User: The target is a peptidylprolyl isomerase from Sciaridae.

Target sequence: MKTVASICIVLAALSSIVNSQKLQITVEENIEDCQYRAQKGDTLYTYYTGTFENGEVFDSNVGKRPYTFRLGARQVIRGMEQGTLGMCEGEKRELIIPSELAYGENGAGDIIPPNTTLIFQVELVKIMRNDEL

Starting minibinder: NNFSISGGKLTIIPDEETFEELLKNPEIYEKFSSELEELREAREAGDEEEAEELMVEIMIEMGQYYKKRNIIQERQ

Backbone model:
């Protein structure tokens, strides 16, 4: 964080001010009696809708089968990993993910432009944890 | 600020400077002491990515703790 900001200032000095917009997490649907919270190593089953800041949807699995990923396995963008840590089953969050925690300066193919903030609505429907004991 | 409540919904904006300021409160430091030990270990190992993840997780828990206390206190 501080080290990265210092490097950006030195390496990108005067070429542009790096927008250091931070991850924003809003708990849209809280779970009072949470038994399990998502942690690294868990497989998370999610529904999501991703939009640009103008509200245009670029991706969604709502109405389809859940999307699964293993938390901490770098299978999703960093902002999604950070924003789903500690989620309970049934919890919903809105994540505003700056490009530094998304697809960065390169974007993603023809769908995500460079330096683009992404907004995700995420519902955690299930946690699968390897619990052998 | 880094914690806000609007329409009953908690919003957290994780930030290391704010995080360190919150830890100056001894009650907060004690409440999250085991999570802070994990954070200290990640920092000592130079695992910056893990340290950031742990900080974010702790700040979400801090925000939920403050929200719960404010709800009780707002019955004033």
């Amino acid at each position: 964080m501080k080290t990265v900001a210092s490097i950006c200032i030195v390496l990108a000095a005067l070429s542009s001010i790096v927008n250091s917009q931070k991850l924003q997490i809003t708990v849209e649907e809280n779970i009072e009696d949470c038994q399990y919270r998502a942690q690294k190593g868990d497989t998370l089953y999610t529904y999501y809708t991703g939009t640009f800041e103008n509200g245009e949807v670029f991706d969604s699995n709502v109405g389809k089968r859940p999307y699964t990923f293993r938390l901490g396995a770098r299978q999703v963008i960093r902002g999604m990993e950070q924003g789903t840590l500690g989620m309970c089953e049934g919890e919903k969050r809105e994540l505003i993910i700056p490009s530094e925690l998304a697809y960065g300066e390169n974007g993603a193919g023809d769908i995500i432009p460079p330096n683009t903030t992404l907004i995700f609505q995420v519902e955690l429907v299930k946690i699968m944890r390897n619990d052998e004991l | 600020n880094n914690f806000s409540i609007s329409g009953g919904k908690l919003t957290i904006i994780p930030d290391e400077e704010t995080f360190e300021e919150l830890l100056k409160n001894p009650e907060i430091y004690e409440k999250f002491s085991s999570e802070l030990e994990e954070l200290r270990e990640a920092r000592e190992a130079g695992d910056e990515e893990e340290a950031e993840e742990l900080m974010v997780e702790i700040m979400i828990e801090m925000g939920q703790y403050y929200k719960k206390r404010n709800i009780i206190q707002e019955r004033q």

Advisor: All structures and effects on binding discussed here are computed, not measured.

User: What do the binder edits I13D, E16D, E49F and Q64M do together?

Advisor: Predicted affinity is much lower. In the starting design, strand residue I13 rests against target K22 and Q24, and helix residue E49 forms salt bridges with target R74 and R78. The edits remove that hydrophobic side chain and that charge, which may explain the drop, but the mutant cannot be placed reliably.

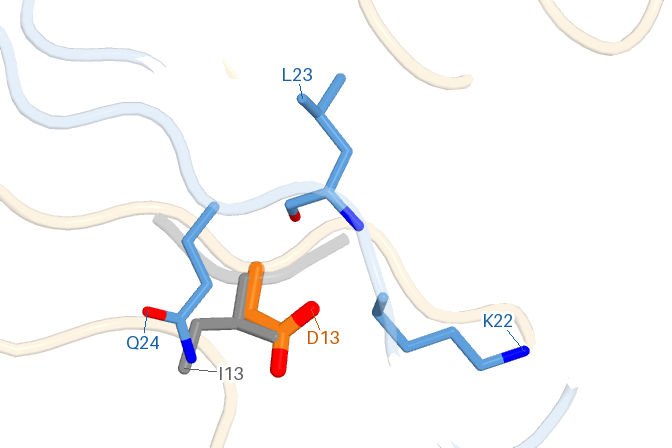
I13D near target K22, L23 and Q24, with the old side chain gray, the new one orange and target residues blue, as in all close-ups. In every panel, a dashed line is a polar contact in that particular model; the description keeps to bonds found in a majority of the models.

User: What about K9R, L10F, T11S and E52D?

Advisor: The modelled interaction gets far weaker, with no dependable pose. In the parent, still the starting design, binder K9, L10 and T11 run alongside target E28, V27 and T26, while E52 reaches target R78 and Q82. The charges are conserved, so side-chain size and shape may be at fault.

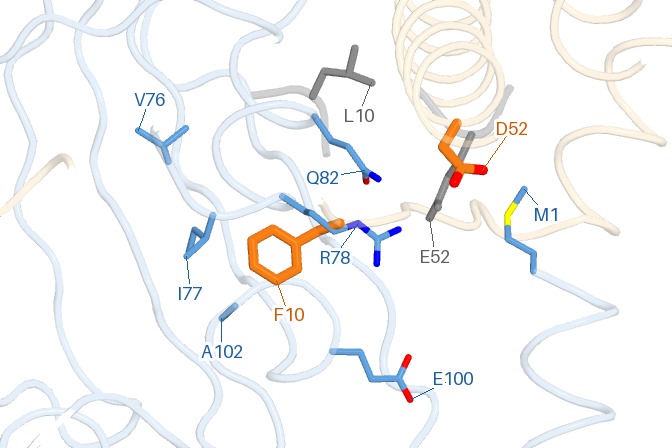
L10F and E52D overlaid on the parent's pose, with target residues including R78 and Q82.

User: And P14I with E61R?

Advisor: Predicted affinity is higher, and this mutant becomes the parent. Binder P14, just past the strand, only grazes the target, whereas I14 makes a backbone hydrogen bond with target L23 and nestles against L23 and I25. Unlike proline, isoleucine has a backbone NH, which plausibly helps extend the strand pairing. Position 61 has no lasting contact before or after, though its contribution cannot be separated.

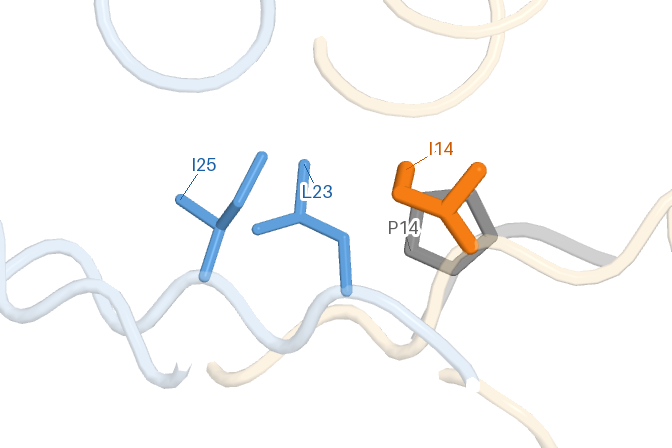
P14I beside target L23 and I25.

User: From there, how do I14L and E49D fare?

Advisor: They make the modelled interaction much weaker. Binder L14 keeps isoleucine's contacts and D49 still pairs with target R74, but the pose shifts. Binder I13 leaves target K22 and E50 loses its salt bridge to target K40, while new contacts form with the target's N-terminal segment. The edited residues' own contacts do not explain the drop.

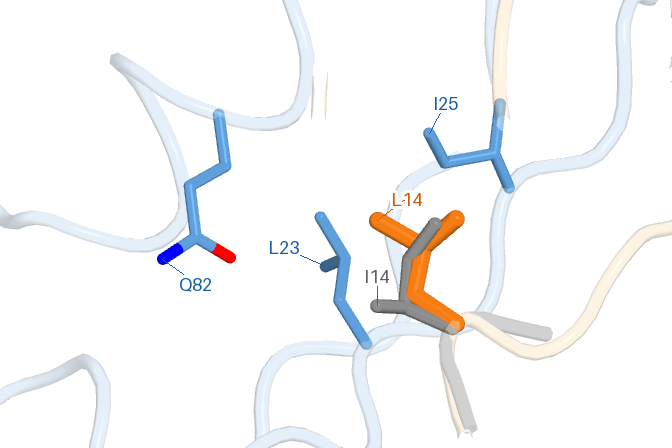
I14L near target L23, I25 and Q82, with the parent laid onto the new pose.

User: What happens with E53K and Q64D?

Advisor: Affinity is predicted to be far lower. On the binder helix, K53 still touches target L85, but a salt bridge with target K40 becomes a meeting of positive charges. That repulsion may outweigh the new bridge from D64 to target R37.

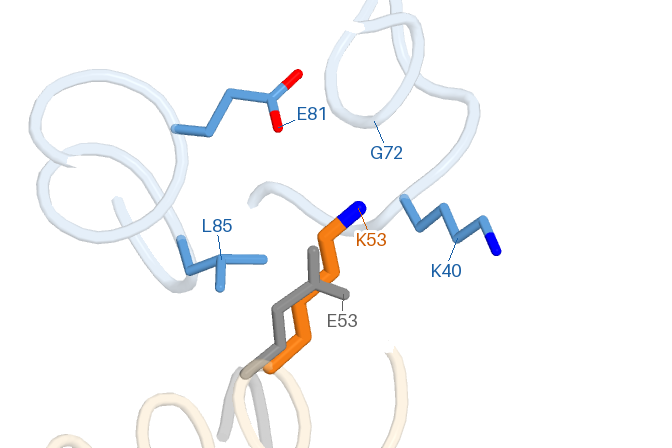
E53K among target K40, G72, E81 and L85.

User: How about I13F and V56A?

Advisor: The modelled interaction weakens sharply. The pose shifts, and binder F13 lies against target Q24 where I13 met K22. V56 sat against target Q82, which the smaller alanine hardly reaches. Lost packing under the helix is a plausible cause, as is the added bulk on the strand.

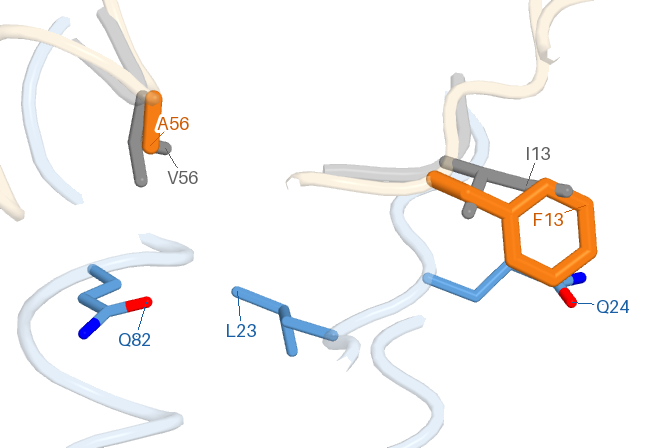
I13F and V56A near target L23, Q24 and Q82, with the parent laid onto the new pose.

User: What do L10R, I13F, E49K and K67F give?

Advisor: A much lower predicted affinity, and no trustworthy placement. Binder E49 paired with target R74, which lysine would be expected to repel. L10R also puts a charge into the strand where it pairs with target V27. K67 only brushed target N30, so it has little contact to lose.

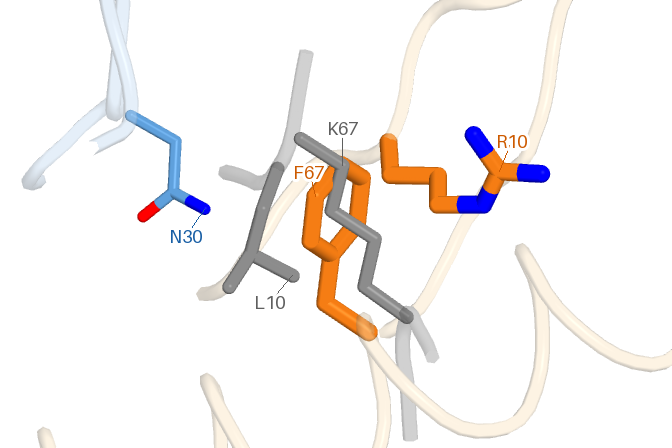
L10R and K67F overlaid on the parent's pose, with target N30.

User: And L10F, E53K, I60L and Q64R?

Advisor: The modelled interaction gets weaker. Binder F10 adds packing with target V27 and L60 with target R93, but R64 brings positive charge close to target R37 and R93. In the shifted pose, binder K9 loses its salt bridge to target E28, and positions 50 and 53 lose theirs to target K40. The extra packing apparently cannot offset the poorer charge match.

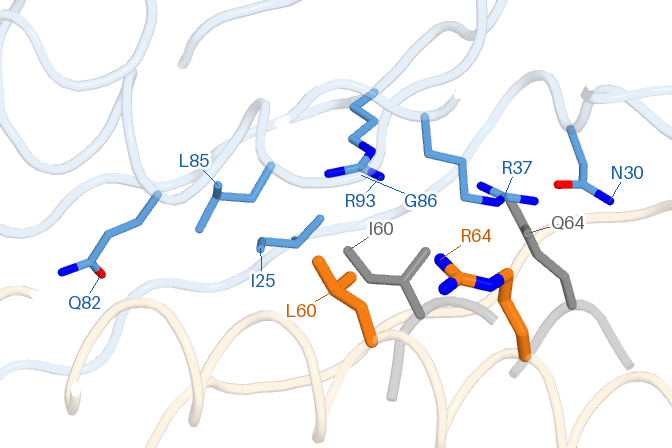
I60L and Q64R with target residues including I25, R37 and R93.

User: What comes of K9A, E50Q, Q64N and K68E?

Advisor: Predicted affinity ends up far lower. Binder A9 cannot keep lysine's packing and salt bridge with target E28, and neutral Q50 gives up the bridge to target K40. Neither N64 nor E68 makes a steady contact, so the lost charge pairs are the likeliest explanation.

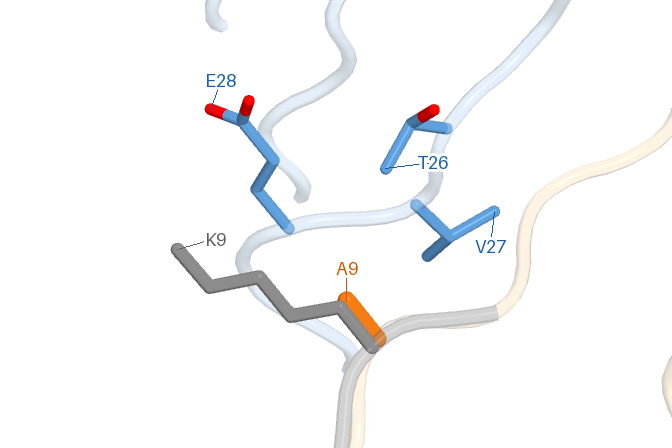
K9A opposite target T26, V27 and E28.

User: What about L10G with I12L?

Advisor: The modelled interaction is much weaker, and the pose is uncertain. Binder L10 and I12 hydrogen-bond through their backbones to target V27 and I25. Flexible glycine, together with the loss of a beta-branched residue, may destabilize the strand that presents those bonds.

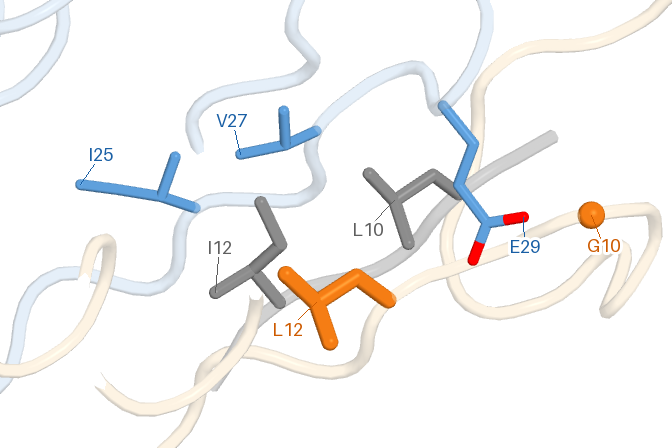
L10G and I12L beside target I25, V27 and E29.

User: And L10M with E49D?

Advisor: This pair gives a far lower predicted affinity. Binder M10 keeps the backbone bond to target V27 and adds side-chain contact, and D49 holds target R74. Yet the pose shifts, separating binder I13 and D15 from target K22, and E50 from target K40. Both E49D mutants shift, hinting that the shorter acid pulls the helix out of place, although neither isolates it.

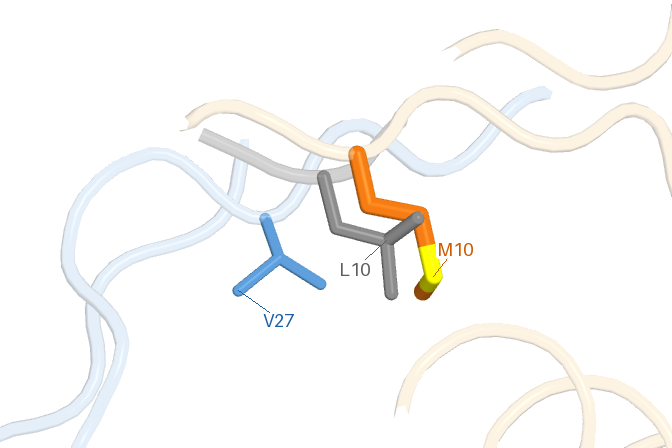
L10M beside target V27, with the parent laid onto the new pose.

User: How do L10P and D15I do?

Advisor: The modelled interaction gets much weaker, leaving no credible pose. Proline at binder position 10 lacks the backbone NH suited to pairing with target V27, and isoleucine cannot replace D15's salt bridge to target K22. Either could loosen the strand.

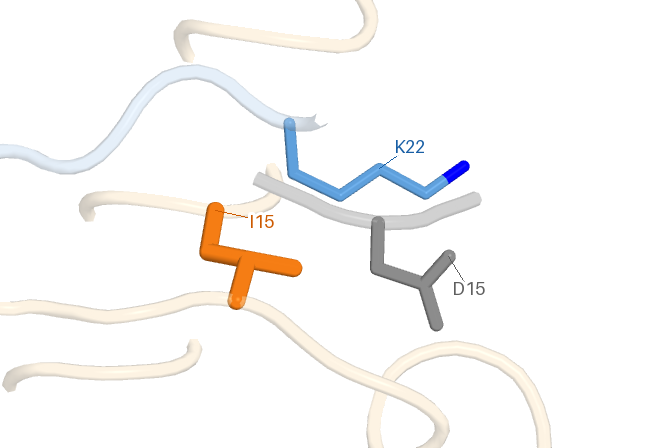
D15I overlaid on the parent's pose, near target K22.

User: What of L10G, I12P, E53D and Q64E?

Advisor: Predicted affinity falls a long way. The binder adopts a different pose, with G10 and P12 no longer bonded to target V27 and I25. D53 bridges target K40 and R78, while E64 only skims target N30 and R37. Those bridges seem a poor substitute for strand pairing.

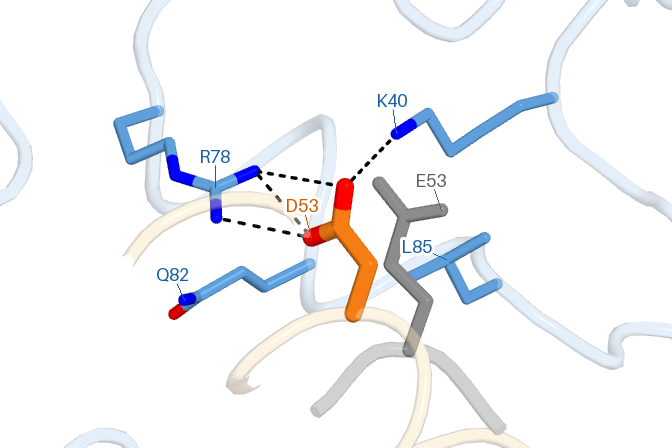
E53D among target K40, R78, Q82 and L85.

User: And K9G, I12T, I14T and K68Y?

Advisor: The modelled interaction is far weaker, and the binder's position is unresolved. G9 has no side chain to meet target E28, and the threonines make positions 12 and 14 more polar beside target I25 and L23, probably weakening the strand's grip. Binder K68 had no regular contact.

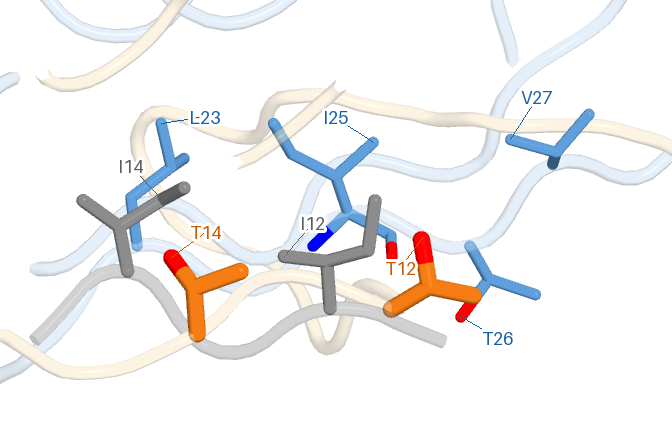
I12T and I14T overlaid on the parent's pose, with target L23, I25, T26 and V27.

User: What happens with I13V, V56I, M59Q and Q64E?

Advisor: The modelled interaction gets stronger, making this mutant the parent. Binder I56 reaches target L85 as well as Q82, E57 also meets L85, and E64 forms a salt bridge with target R37. V13 keeps the contact with target K22, and Q59 stays off the interface. Fuller packing and the new bridge may outweigh the loss of the E50 and E53 bridges to target K40, and binder R61's approach to R37. No edit can be credited alone.

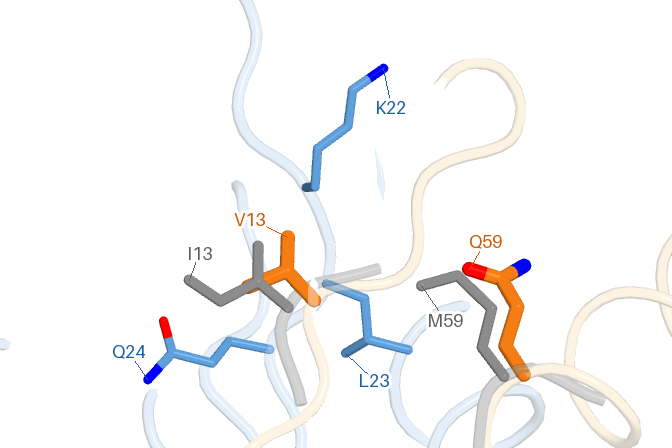
I13V and M59Q, with target K22, L23 and Q24.

User: How do I14V and E57V compare with that?

Advisor: Predicted affinity is about the same, so the parent stays. Binder V14 retains the backbone bond and packing with target L23 but loses target I25, and V57 scarcely reaches target L85. Those lost contacts appear dispensable here.

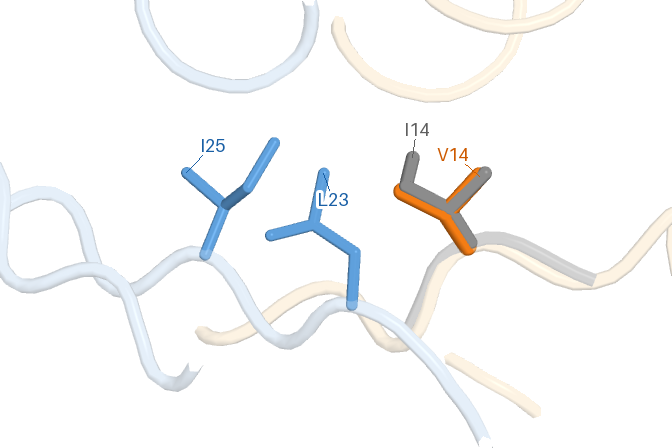
I14V beside target L23 and I25.

User: What about K9R, E53Q, I60D and E64Y?

Advisor: Much lower affinity is predicted, without a reliable pose. Binder I60 lay against target I25, a hydrophobic spot ill suited to aspartate, and tyrosine forfeits E64's bridge to target R37. The milder K9R and E53Q, facing target E28 and L85, may also contribute.

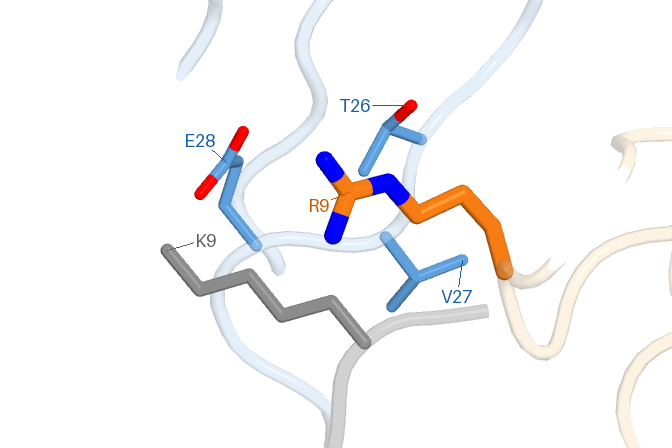
K9R overlaid on the parent's pose, opposite target T26, V27 and E28.

User: And I12M, I14T, D15V and E49S?

Advisor: The modelled interaction becomes far weaker, with no convincing placement. Binder D15 and E49 lose the charges that paired with target K22 and R74, while the other edits alter the residues bonded to target I25 and L23. Disturbing both strand and helix probably accounts for it.

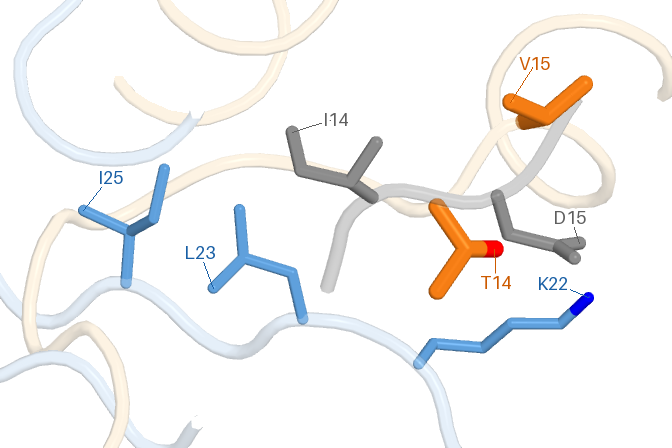
I14T and D15V overlaid on the parent's pose, with target K22, L23 and I25.

User: Which design is best overall, and what does this target want?

Advisor: The best carries P14I and E61R plus I13V, V56I, M59Q and Q64E. It has a confidently modelled interface and higher predicted affinity than the start.

Final sequence: NNFSISGGKLTIVIDEETFEELLKNPEIYEKFSSELEELREAREAGDEEEAEELMIEIQIRMGEYYKKRNIIQERQ

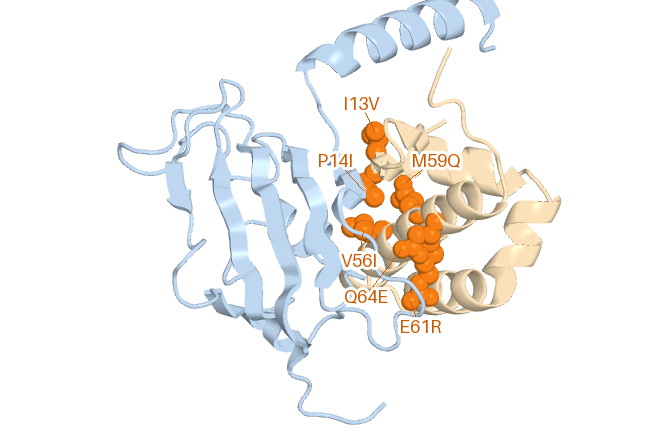
The final complex, with the target pale blue, the binder pale orange and side chains that differ from the start as orange spheres.

The predictions favor a binder strand whose backbone at L10, I12 and position 14 pairs with target V27, I25 and L23. Isoleucine or valine suits positions 13 and 14, T11 hydrogen-bonds to target T26, and K9 and D15 secure the ends against target E28 and K22.

On the helix, they favor hydrophobic I56 against target Q82 and L85, and I60 against target I25. Glutamates at binder positions 49, 52 and 64 answer target R74, R78 and R37, while the bridges to target K40 appear expendable.

The predictions argue against glycine or proline in the strand, replacing L10, I12 or E49, shrinking position 56, putting an acid at 60, and placing positive charge at 53 or 64. Every mutant combines several edits, so these preferences for individual positions remain inferences.